The target is a DUF2249 domain-containing protein from Oxalobacteraceae, possibly a single domain of it.

Target sequence: MRTSTPADDPLQWPATLLDVGGLEAPEPMVRILEALDTLPERGSLRVLIDREPHPLYRVLERYEFRHRTCPTGDGRYELLIWQVPLSSAA

Starting antibody Fv, with its heavy (H:) and light (L:) chains each numbered sequentially: VH: EVQLQQSGPELVKPGASVKMSCKASGYLFTWFRMHWVKQKPGQGLEWIGYIDPRKDTTKYNEKFKGKATLTSDKSSSTAYMELSSLASEDSAVYYCARIRLSGALDYWGQGTLVTVSA VL: NIMMTQSPSSLAVSAGEKVTMSCKSSQSLYDAGDKINYLAWYQQKPGQSPKLLIYWASTRDSGVPDRFTGSGSGTDFTLTISSVQAEDLAVYYCHQSLSPHTFGGGTKLEIK

The predicted pose of the binder on its target:
Amino acid sequence: MRTSTPADDPLQWPATLLDVGGLEAPEPMVRILEALDTLPERGSLRVLIDREPHPLYRVLERYEFRHRTCPTGDGRYELLIWQVPLSSAA
Amino acid sequence: EVQLQQSGPELVKPGASVKMSCKASGYLFTWFRMHWVKQKPGQGLEWIGYIDPRKDTTKYNEKFKGKATLTSDKSSSTAYMELSSLASEDSAVYYCARIRLSGALDYWGQGTLVTVSA
Amino acid sequence: NIMMTQSPSSLAVSAGEKVTMSCKSSQSLYDAGDKINYLAWYQQKPGQSPKLLIYWASTRDSGVPDRFTGSGSGTDFTLTISSVQAEDLAVYYCHQSLSPHTFGGGTKLEIK
């Protein structure tokens, strides 16, 4: 088994920024899923959103995406989304 | 641009098998499940099943278990369906279609016509 | 399996008229956890493969004209074309993706 390198850390992957602040439902979720449909391998999606998007988390889990949500300190949230890479490069 | 290019029409005899292909381009093949759909002439759409090329796992409509076998080849970004023990009711157009995270089939191949003729 | 029933099976209208077609499911297509209705509409023009129009009951796919409107929730869904055009000649199918996937029998739209 190979240990992770910095290149295998999703926090280090190139991130596409998507700001969905100020949008009404379901538009934030529509735009997030559209961006994920075209997300490159070893890419991540960084989302700025007004409210913690709990319904999105169930969809992400259904399709085996991972996420990390952090409050931004101004009442908004930053969400990082990625998919588990095909591991086991020997 | 996303494209799904299916193999050409097949004219086959009852009892034979046929294997058709669906070559994907313009997206990461292993990120999306590939679905297969049957349409008999002048009739509606019937779901056959899917393959998940990342995990090499399949799910079938019970009606098509034993009839259809779904496989994929990651290196060529190609999904395959094999139909066995062909009979007249298997004459149809067969589509491959990619599923989006929304649960919708957003890109469809052009279809493969299978004609089973005695 | 979730049965999908479309009505009417066919209809004919003049260009510019409004049409409404129905899709009913034998079970709710609404998932309370993600708050999504897993219902999509497809258009199949003669000799062509199906094309996605609407997903999540009411969300229009990119590039689909806004004369196409999906509505409904749970078990009752509607596709409306506000001003039919000649290129809208097609069979329209609804589709549920909860499990296993099933399609309605289709509604054939003809232009008089």
């Amino acid at each position: 088994m190979r240990t992770s390198t910095p290149a295998d850390d999703p926090l280090q992957w190139p991130a596409t920024l998507l700001d969905v602040g100020g949008l009404e439902a379901p538009e934030p979720m529509v735009r997030i899923l559209e961006a994920l449909d075209t997300l490159p391998e070893r890419g991540s999606l960084r989302v700025l959103i007004d409210r913690e998007p709990h319904p999105l988390y169930r969809v992400l889990e259904r399709y085996e995406f991972r996420h990390r949500t952090c409050p931004t300190g101004d009442g908004r949230y930053e969400l990082l989304i990625w998919q588990v890479p095909l591991s086991s490069a020997a | 641009e996303v494209q799904l290019q299916q193999s050409g029409p097949e004219l086959v005899k009852p009892g034979a098998s046929v294997k058709m292909s669906c070559k994907a381009s313009g997206y990461l093949f292993t990120w999306f499940r590939m679905h297969w759909v049957k349409q008999k002439p002048g009739q509606g759409l019937e779901w056959i099943g899917y393959i998940d090329p990342r995990k090499d796992t399949t799910k079938y409509n019970e009606k098509f278990k034993g009839k259809a076998t779904l496989t994929s080849d990651k290196s060529s970004s190609t999904a395959y369906m094999e139909l066995s023990s062909l009979a007249s009711e298997d004459s149809a157009v067969y589509y491959c279609a990619r599923i989006r995270l929304s649960g919708a089939l957003d890109y469809w191949g052009q279809g493969t016509l299978v004609t089973v003729s005695a | 399996n979730i049965m999908m029933t479309q009505s009417p099976s066919s209809l004919a209208v003049s260009a510019g008229e409004k049409v409404t077609m129905s899709c009913k499911s034998s079970q709710s297509l609404y998932d309370a956890g993600d708050k999504i209705n897993y219902l999509a509409w497809y258009q199949q023009k003669p000799g062509q493969s199906p094309k996605l129009l609407i997903y999540w009951a009411s969300t229009r796919d990119s590039g689909v004209p806004d004369r196409f409107t999906g509505s409904g929730s749970g078990t009752d869904f509607t596709l409306t074309i506000s001003s039919v055009q000649a290129e809208d000649l097609a069979v329209y199918y609804c589709h549920q993706s909860l499990s296993p996937h099933t399609f309605g029998g289709g509604t054939k739209l003809e232009i008089k």

All structures here are computer models, and the binding outcomes are predicted from them rather than measured.

## Variant 1

Problem: How does L:Asp34→Glu, in CDR-L1, compare with the starting design?

Solution: It is a poorer predicted binder, so the starting design remains the current lead. L:Asp34 lies against the target's helical Arg58 and Val59 and forms a salt bridge with Arg62. The variant cannot be placed confidently on the target. Glutamate keeps the charge, so its extra length may be the difficulty.

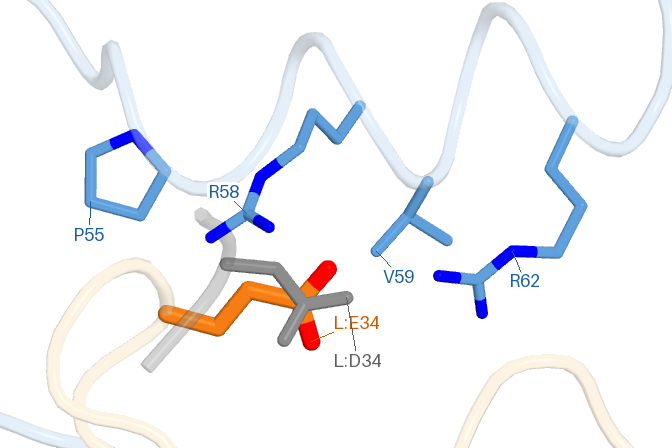
L:Asp34→Glu, old side chain gray and new orange, with target Pro55, Arg58, Val59 and Arg62 in blue. Only one of the repeated predictions is pictured each time, with dashes for its possible hydrogen bonds; the text goes by what most predictions agree on, which may be fewer bonds.

## Variant 2

Problem: What does L:Tyr38→Gly do in the same loop?

Solution: The predicted effect is negative. The tyrosine only grazes target Val59 and Arg62, yet its removal leaves the binding pose uncertain. It may contribute more than those faint contacts suggest.

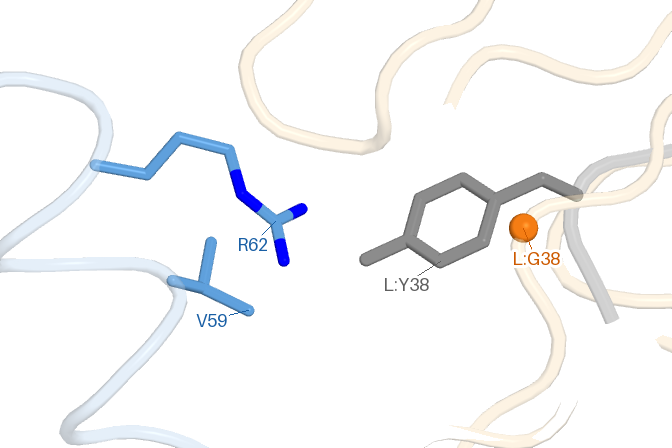
L:Tyr38→Gly with target Val59 and Arg62.

## Variant 3

Problem: How does H:Leu28→Tyr fare in CDR-H1?

Solution: It ranks about level and is not kept. Leucine rests on the target's loop residues Pro40 and Glu41, while tyrosine finds no lasting partner. H:Trp31 trades target Gln83 for Pro40, and L:Tyr38 gains a hydrogen bond to Arg62. These changes may offset the loss.

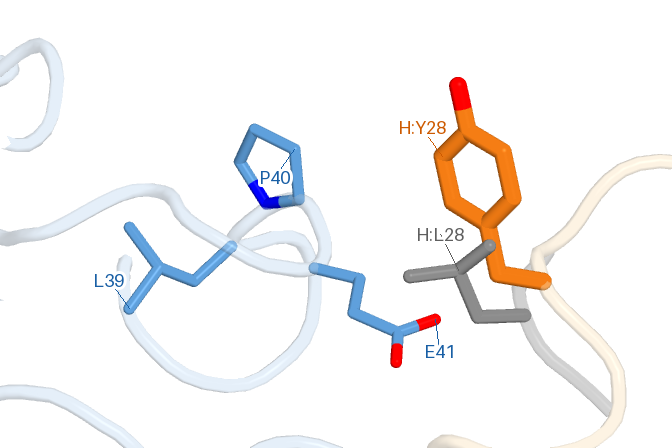
H:Leu28→Tyr with target Leu39, Pro40 and Glu41.

## Variant 4

Problem: What follows from L:Asp31→Thr in CDR-L1?

Solution: The variant is inferior by the score. The aspartate forms salt bridges with target Arg58 and Arg62, which neutral threonine cannot do. Losing them plausibly explains why no reliable pose emerges.

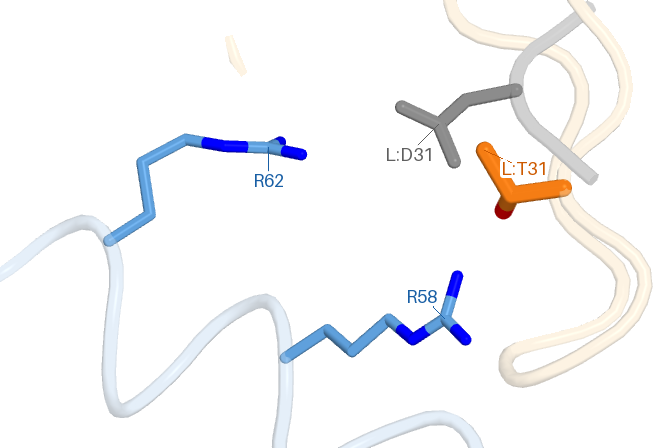
L:Asp31→Thr with target Arg58 and Arg62.

## Variant 5

Problem: Where does H:Phe32→Leu, in CDR-H1, rank?

Solution: It ranks higher and becomes the current lead. Phenylalanine presses against the target's helical Asp37, which leucine merely brushes. Neighbouring H:Trp31 now contacts Asp37 and hydrogen-bonds to the backbone of target Leu36, while L:Tyr38 hydrogen-bonds to Arg62. The smaller side chain may let its neighbour settle closer.

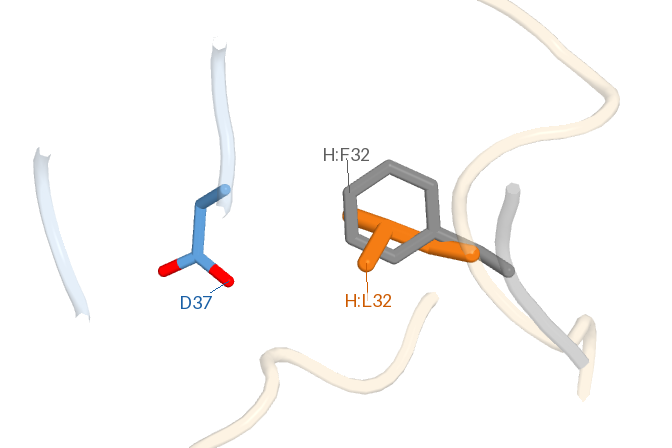
H:Phe32→Leu with target Asp37.

## Variant 6

Problem: What is the effect of L:Asp34→Asn?

Solution: The predicted effect is strongly negative, and the pose is uncertain. Asparagine is about the size of aspartate but lacks the charge for the salt bridge to target Arg62. Taken with the glutamate result, this suggests that both charge and short reach matter.

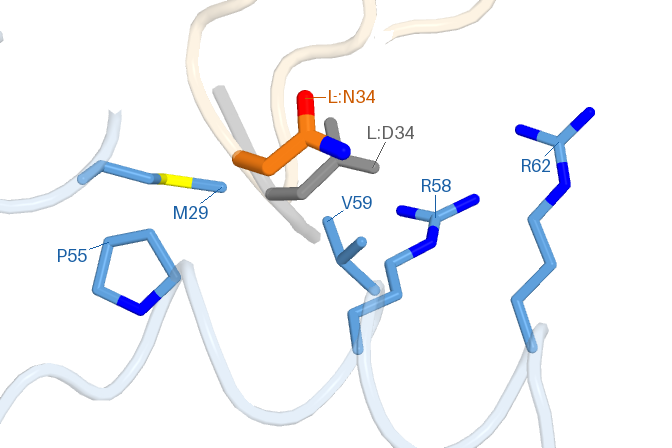
L:Asp34→Asn with target Met29, Pro55, Arg58, Val59 and Arg62.

## Variant 7

Problem: How does H:Leu28→Phe compare with the current lead?

Solution: The two are about even by the score, so leucine stays. Contact shifts from target Glu41 to Pro40. With tyrosine also neutral, this position appears to tolerate rings without benefiting from them.

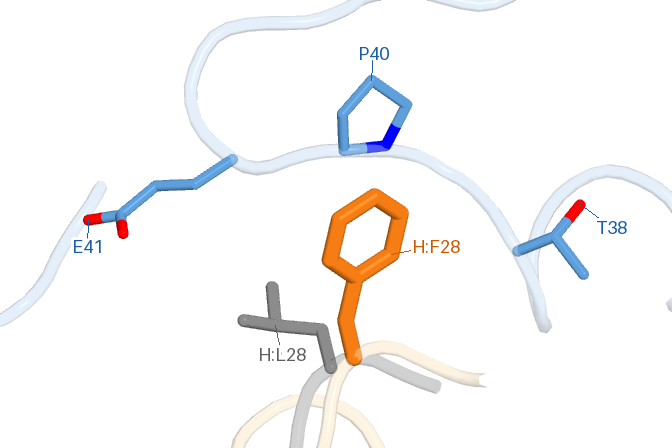
H:Leu28→Phe with target Thr38, Pro40 and Glu41.

## Variant 8

Problem: What happens with L:Tyr38→Phe?

Solution: This is a much poorer predicted binder, with no dependable pose. In the current lead, the tyrosine hydrogen-bonds to target Arg62. Phenylalanine keeps the ring but, like glycine, lacks the hydroxyl, which points to that group as important.

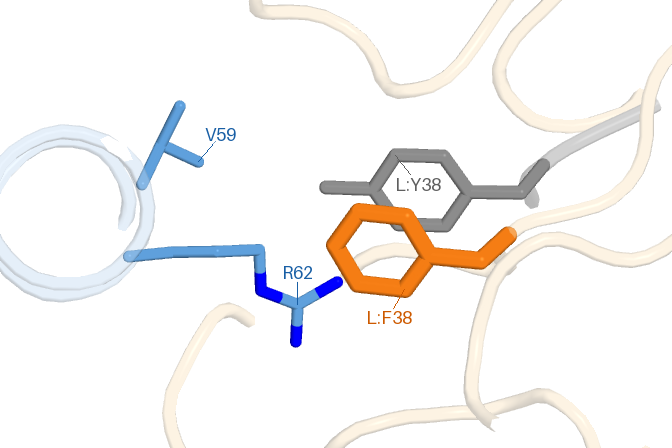
L:Tyr38→Phe with target Val59 and Arg62.

## Variant 9

Problem: Does H:Arg33→Lys, in CDR-H1, change the ranking?

Solution: The ranking is essentially unchanged, and arginine stays. It skims the target's helical Tyr63, whereas lysine makes no consistent contact. That light touch seems dispensable when a long, positive side chain remains.

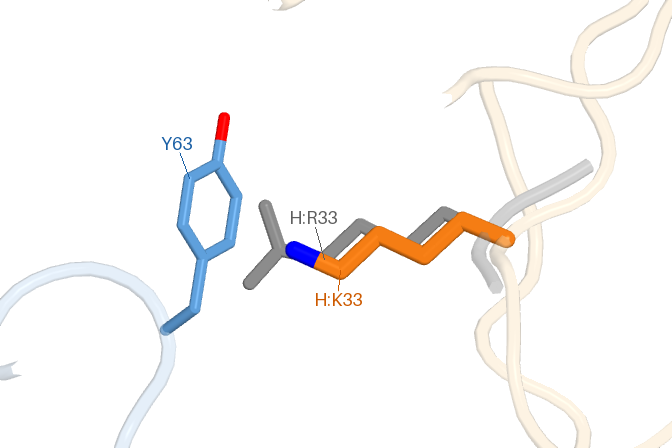
H:Arg33→Lys with target Tyr63.

## Variant 10

Problem: And what of H:Arg33→Ser?

Solution: Serine ranks lower. It loses the touch on target Tyr63, but so does lysine, so contacts do not explain the difference. Length or positive charge may be what counts.

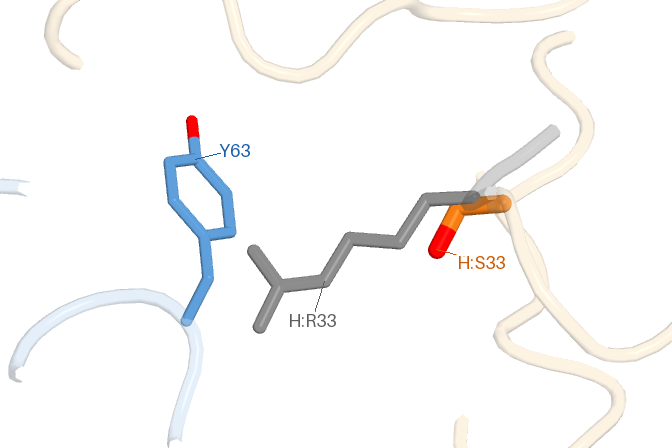
H:Arg33→Ser with target Tyr63.

## Variant 11

Problem: How does L:Gly33→Tyr fare in CDR-L1?

Solution: It is far inferior by the score. Glycine sits just within reach of target Pro55 and Arg58, and with tyrosine the placement becomes unreliable. A ring may crowd the site, or the loop may need glycine's backbone freedom.

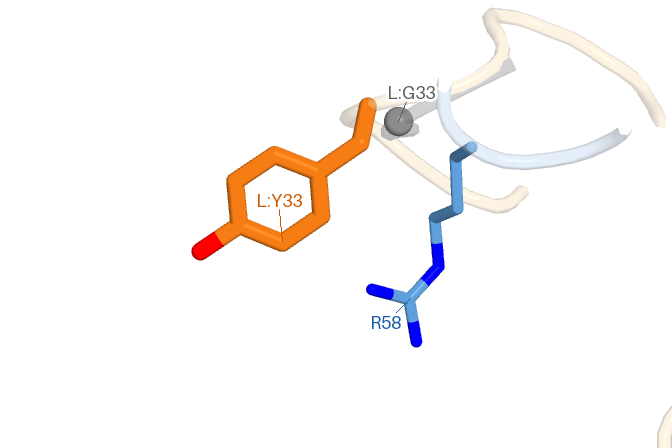
L:Gly33→Tyr with target Arg58.

## Variant 12

Problem: What does H:Ser102→Tyr do in CDR-H3?

Solution: The variant ranks much lower. Serine grazes target Leu33, and tyrosine only adds a faint contact with Asp37. H:Leu28 gains target Pro40 and H:Trp31 gains Glu41, while L:Lys35 loses Pro55. The ring may tilt the binder, though these shifts do not clearly explain so large a drop.

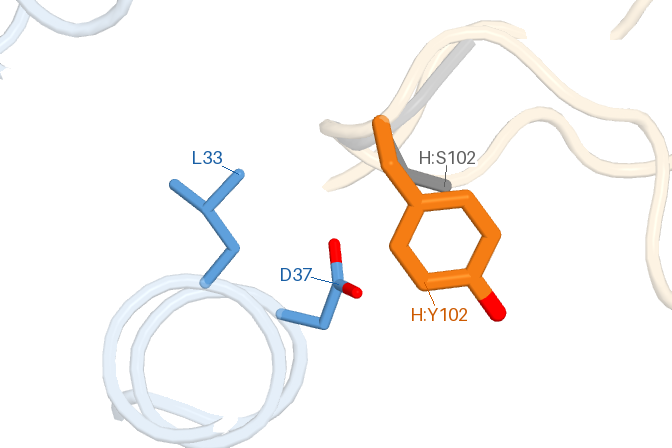
H:Ser102→Tyr with target Leu33 and Asp37.

## Variant 13

Problem: What is the outcome of H:Leu101→Phe, also in CDR-H3?

Solution: It is a better predicted binder and takes over as the current lead. Both side chains nestle among target Leu36, Asp37, Tyr63 and Phe65, with backbone hydrogen bonds to Asp37 and Tyr63. Since the partners are unchanged, the gain may come from filling this largely hydrophobic, aromatic site more fully.

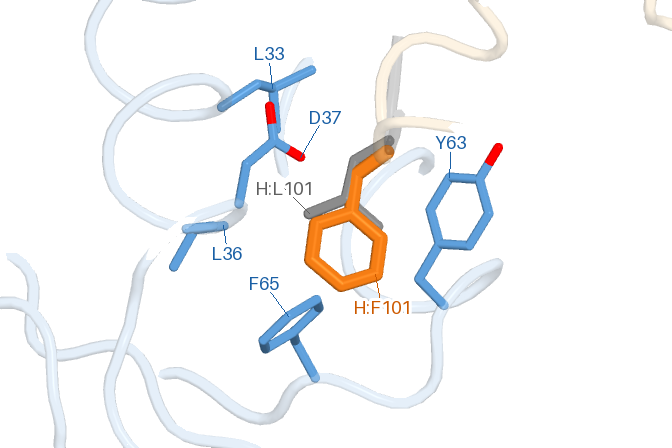
H:Leu101→Phe with target Leu33, Leu36, Asp37, Tyr63 and Phe65.

## Variant 14

Problem: Where does L:Gly33→Trp rank?

Solution: It ranks far lower, and its pose is in doubt. As with tyrosine, a large ring replaces glycine beside target Pro55 and Arg58, so crowding or loop strain is again plausible.

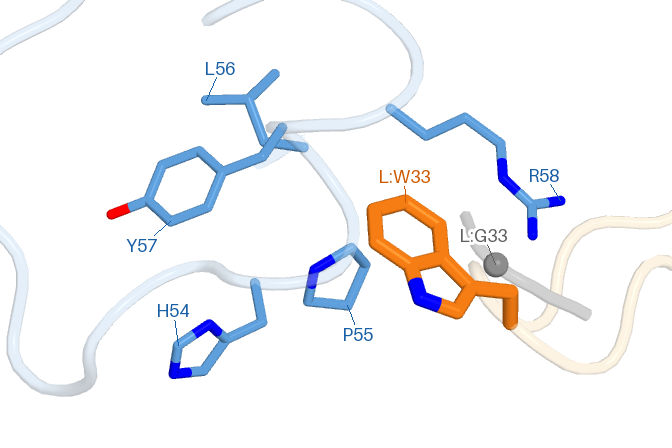
L:Gly33→Trp with target His54, Pro55, Leu56, Tyr57 and Arg58.

## Variant 15

Problem: What follows from H:Trp31→Arg in CDR-H1?

Solution: The variant is far superior by the score and becomes the current lead. Tryptophan contacts target Asp37, Leu39, Phe65 and Gln83 and hydrogen-bonds to the Leu36 backbone. Arginine keeps the Asp37 and Leu39 contacts and hydrogen-bonds instead to Gln83 and the backbones of Leu39 and Pro40. Its flexible reach and multiple donors probably suit this loop's carbonyls.

Elsewhere, H:Arg33 closes on target Tyr63, H:Lys55 trades Leu86 for closer contact with Glu64, and L:Asp34 gains a salt bridge to Arg58. Hydrogen bonds from H:Arg54 to Gln83 and from the H:Phe101 backbone to Tyr63 are lost.

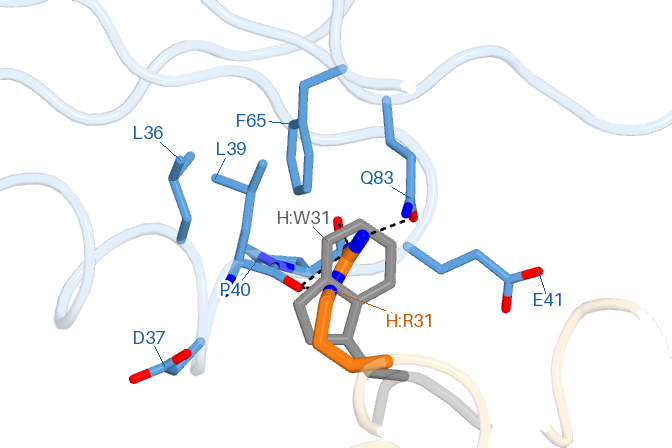
H:Trp31→Arg with target Leu36, Asp37, Leu39, Pro40, Glu41, Phe65 and Gln83.

## Variant 16

Problem: How does H:Arg33→Trp compare with the current lead?

Solution: The predicted effect is negative. Tryptophan keeps the contact with target Tyr63, and H:Arg31 adds packing against Gln83. However, L:Asp34 loses its salt bridge to Arg58, L:Lys35 loses Pro55 and L:Ile36 loses Met29. With lysine tolerated and serine not, the position seems to prefer a long, flexible, positive residue.

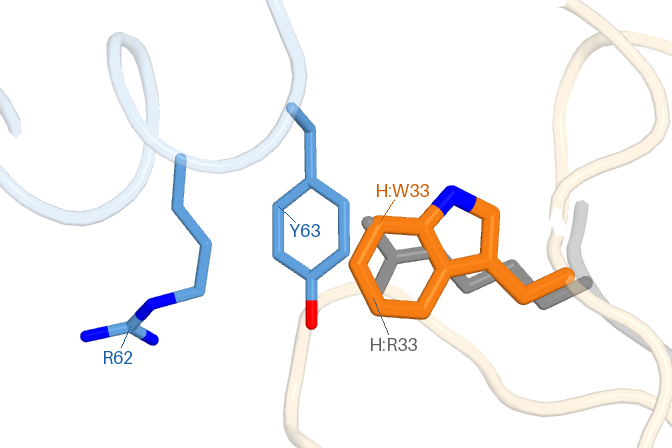
H:Arg33→Trp with target Arg62 and Tyr63.

## Variant 17

Problem: What is the effect of L:Gly33→Asn?

Solution: It is a poorer predicted binder. Asparagine settles against target Arg58, but L:Asp34 and L:Tyr38 lose their bonds to Arg62, and L:Lys35 loses Pro55. Even a modest side chain seems to disturb this loop, though at less cost than the rings.

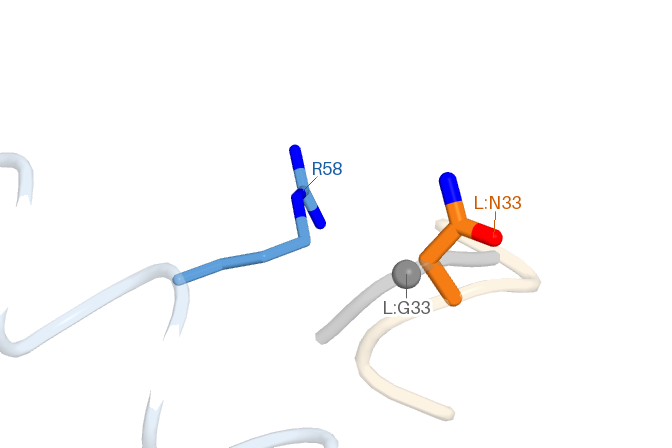
L:Gly33→Asn with target Arg58.

## What the target wants

The best design is variant 15, which carries H:Phe32→Leu, H:Leu101→Phe and H:Trp31→Arg. It ranks far higher than the starting design, and its interface is modelled with confidence.

Final sequence: VH: EVQLQQSGPELVKPGASVKMSCKASGYLFTRLRMHWVKQKPGQGLEWIGYIDPRKDTTKYNEKFKGKATLTSDKSSSTAYMELSSLASEDSAVYYCARIRFSGALDYWGQGTLVTVSA VL: NIMMTQSPSSLAVSAGEKVTMSCKSSQSLYDAGDKINYLAWYQQKPGQSPKLLIYWASTRDSGVPDRFTGSGSGTDFTLTISSVQAEDLAVYYCHQSLSPHTFGGGTKLEIK

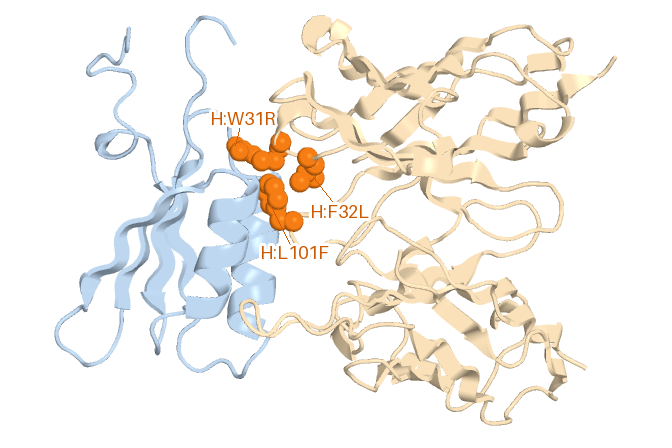
The final complex, with the target pale blue, the binder pale orange and side chains that differ from the start as orange spheres.

On the heavy chain, the predictions favor arginine at H:31 to hydrogen-bond with the target's Leu39–Pro40 backbone and Gln83, leucine over phenylalanine at H:32, and phenylalanine at H:101 against target Leu36, Tyr63 and Phe65. H:33 does best with arginine or lysine, while H:28 accepts leucine, phenylalanine or tyrosine.

On the light chain, they favor short acidic side chains at L:31 and L:34 and the tyrosine hydroxyl at L:38, all facing the target's Arg58 and Arg62 patch.

Other modelled contacts go untested by edits. H:Arg54 and H:Lys55 pair with target Glu64, H:Arg100 pairs with Glu34, and L:Trp56 covers Pro26, Met29, Val30 and Leu33.

The predictions argue against neutralizing either CDR-L1 aspartate, lengthening L:Asp34, removing the L:Tyr38 hydroxyl, replacing L:Gly33 (especially with a ring), or putting a bulky tyrosine in place of H:Ser102.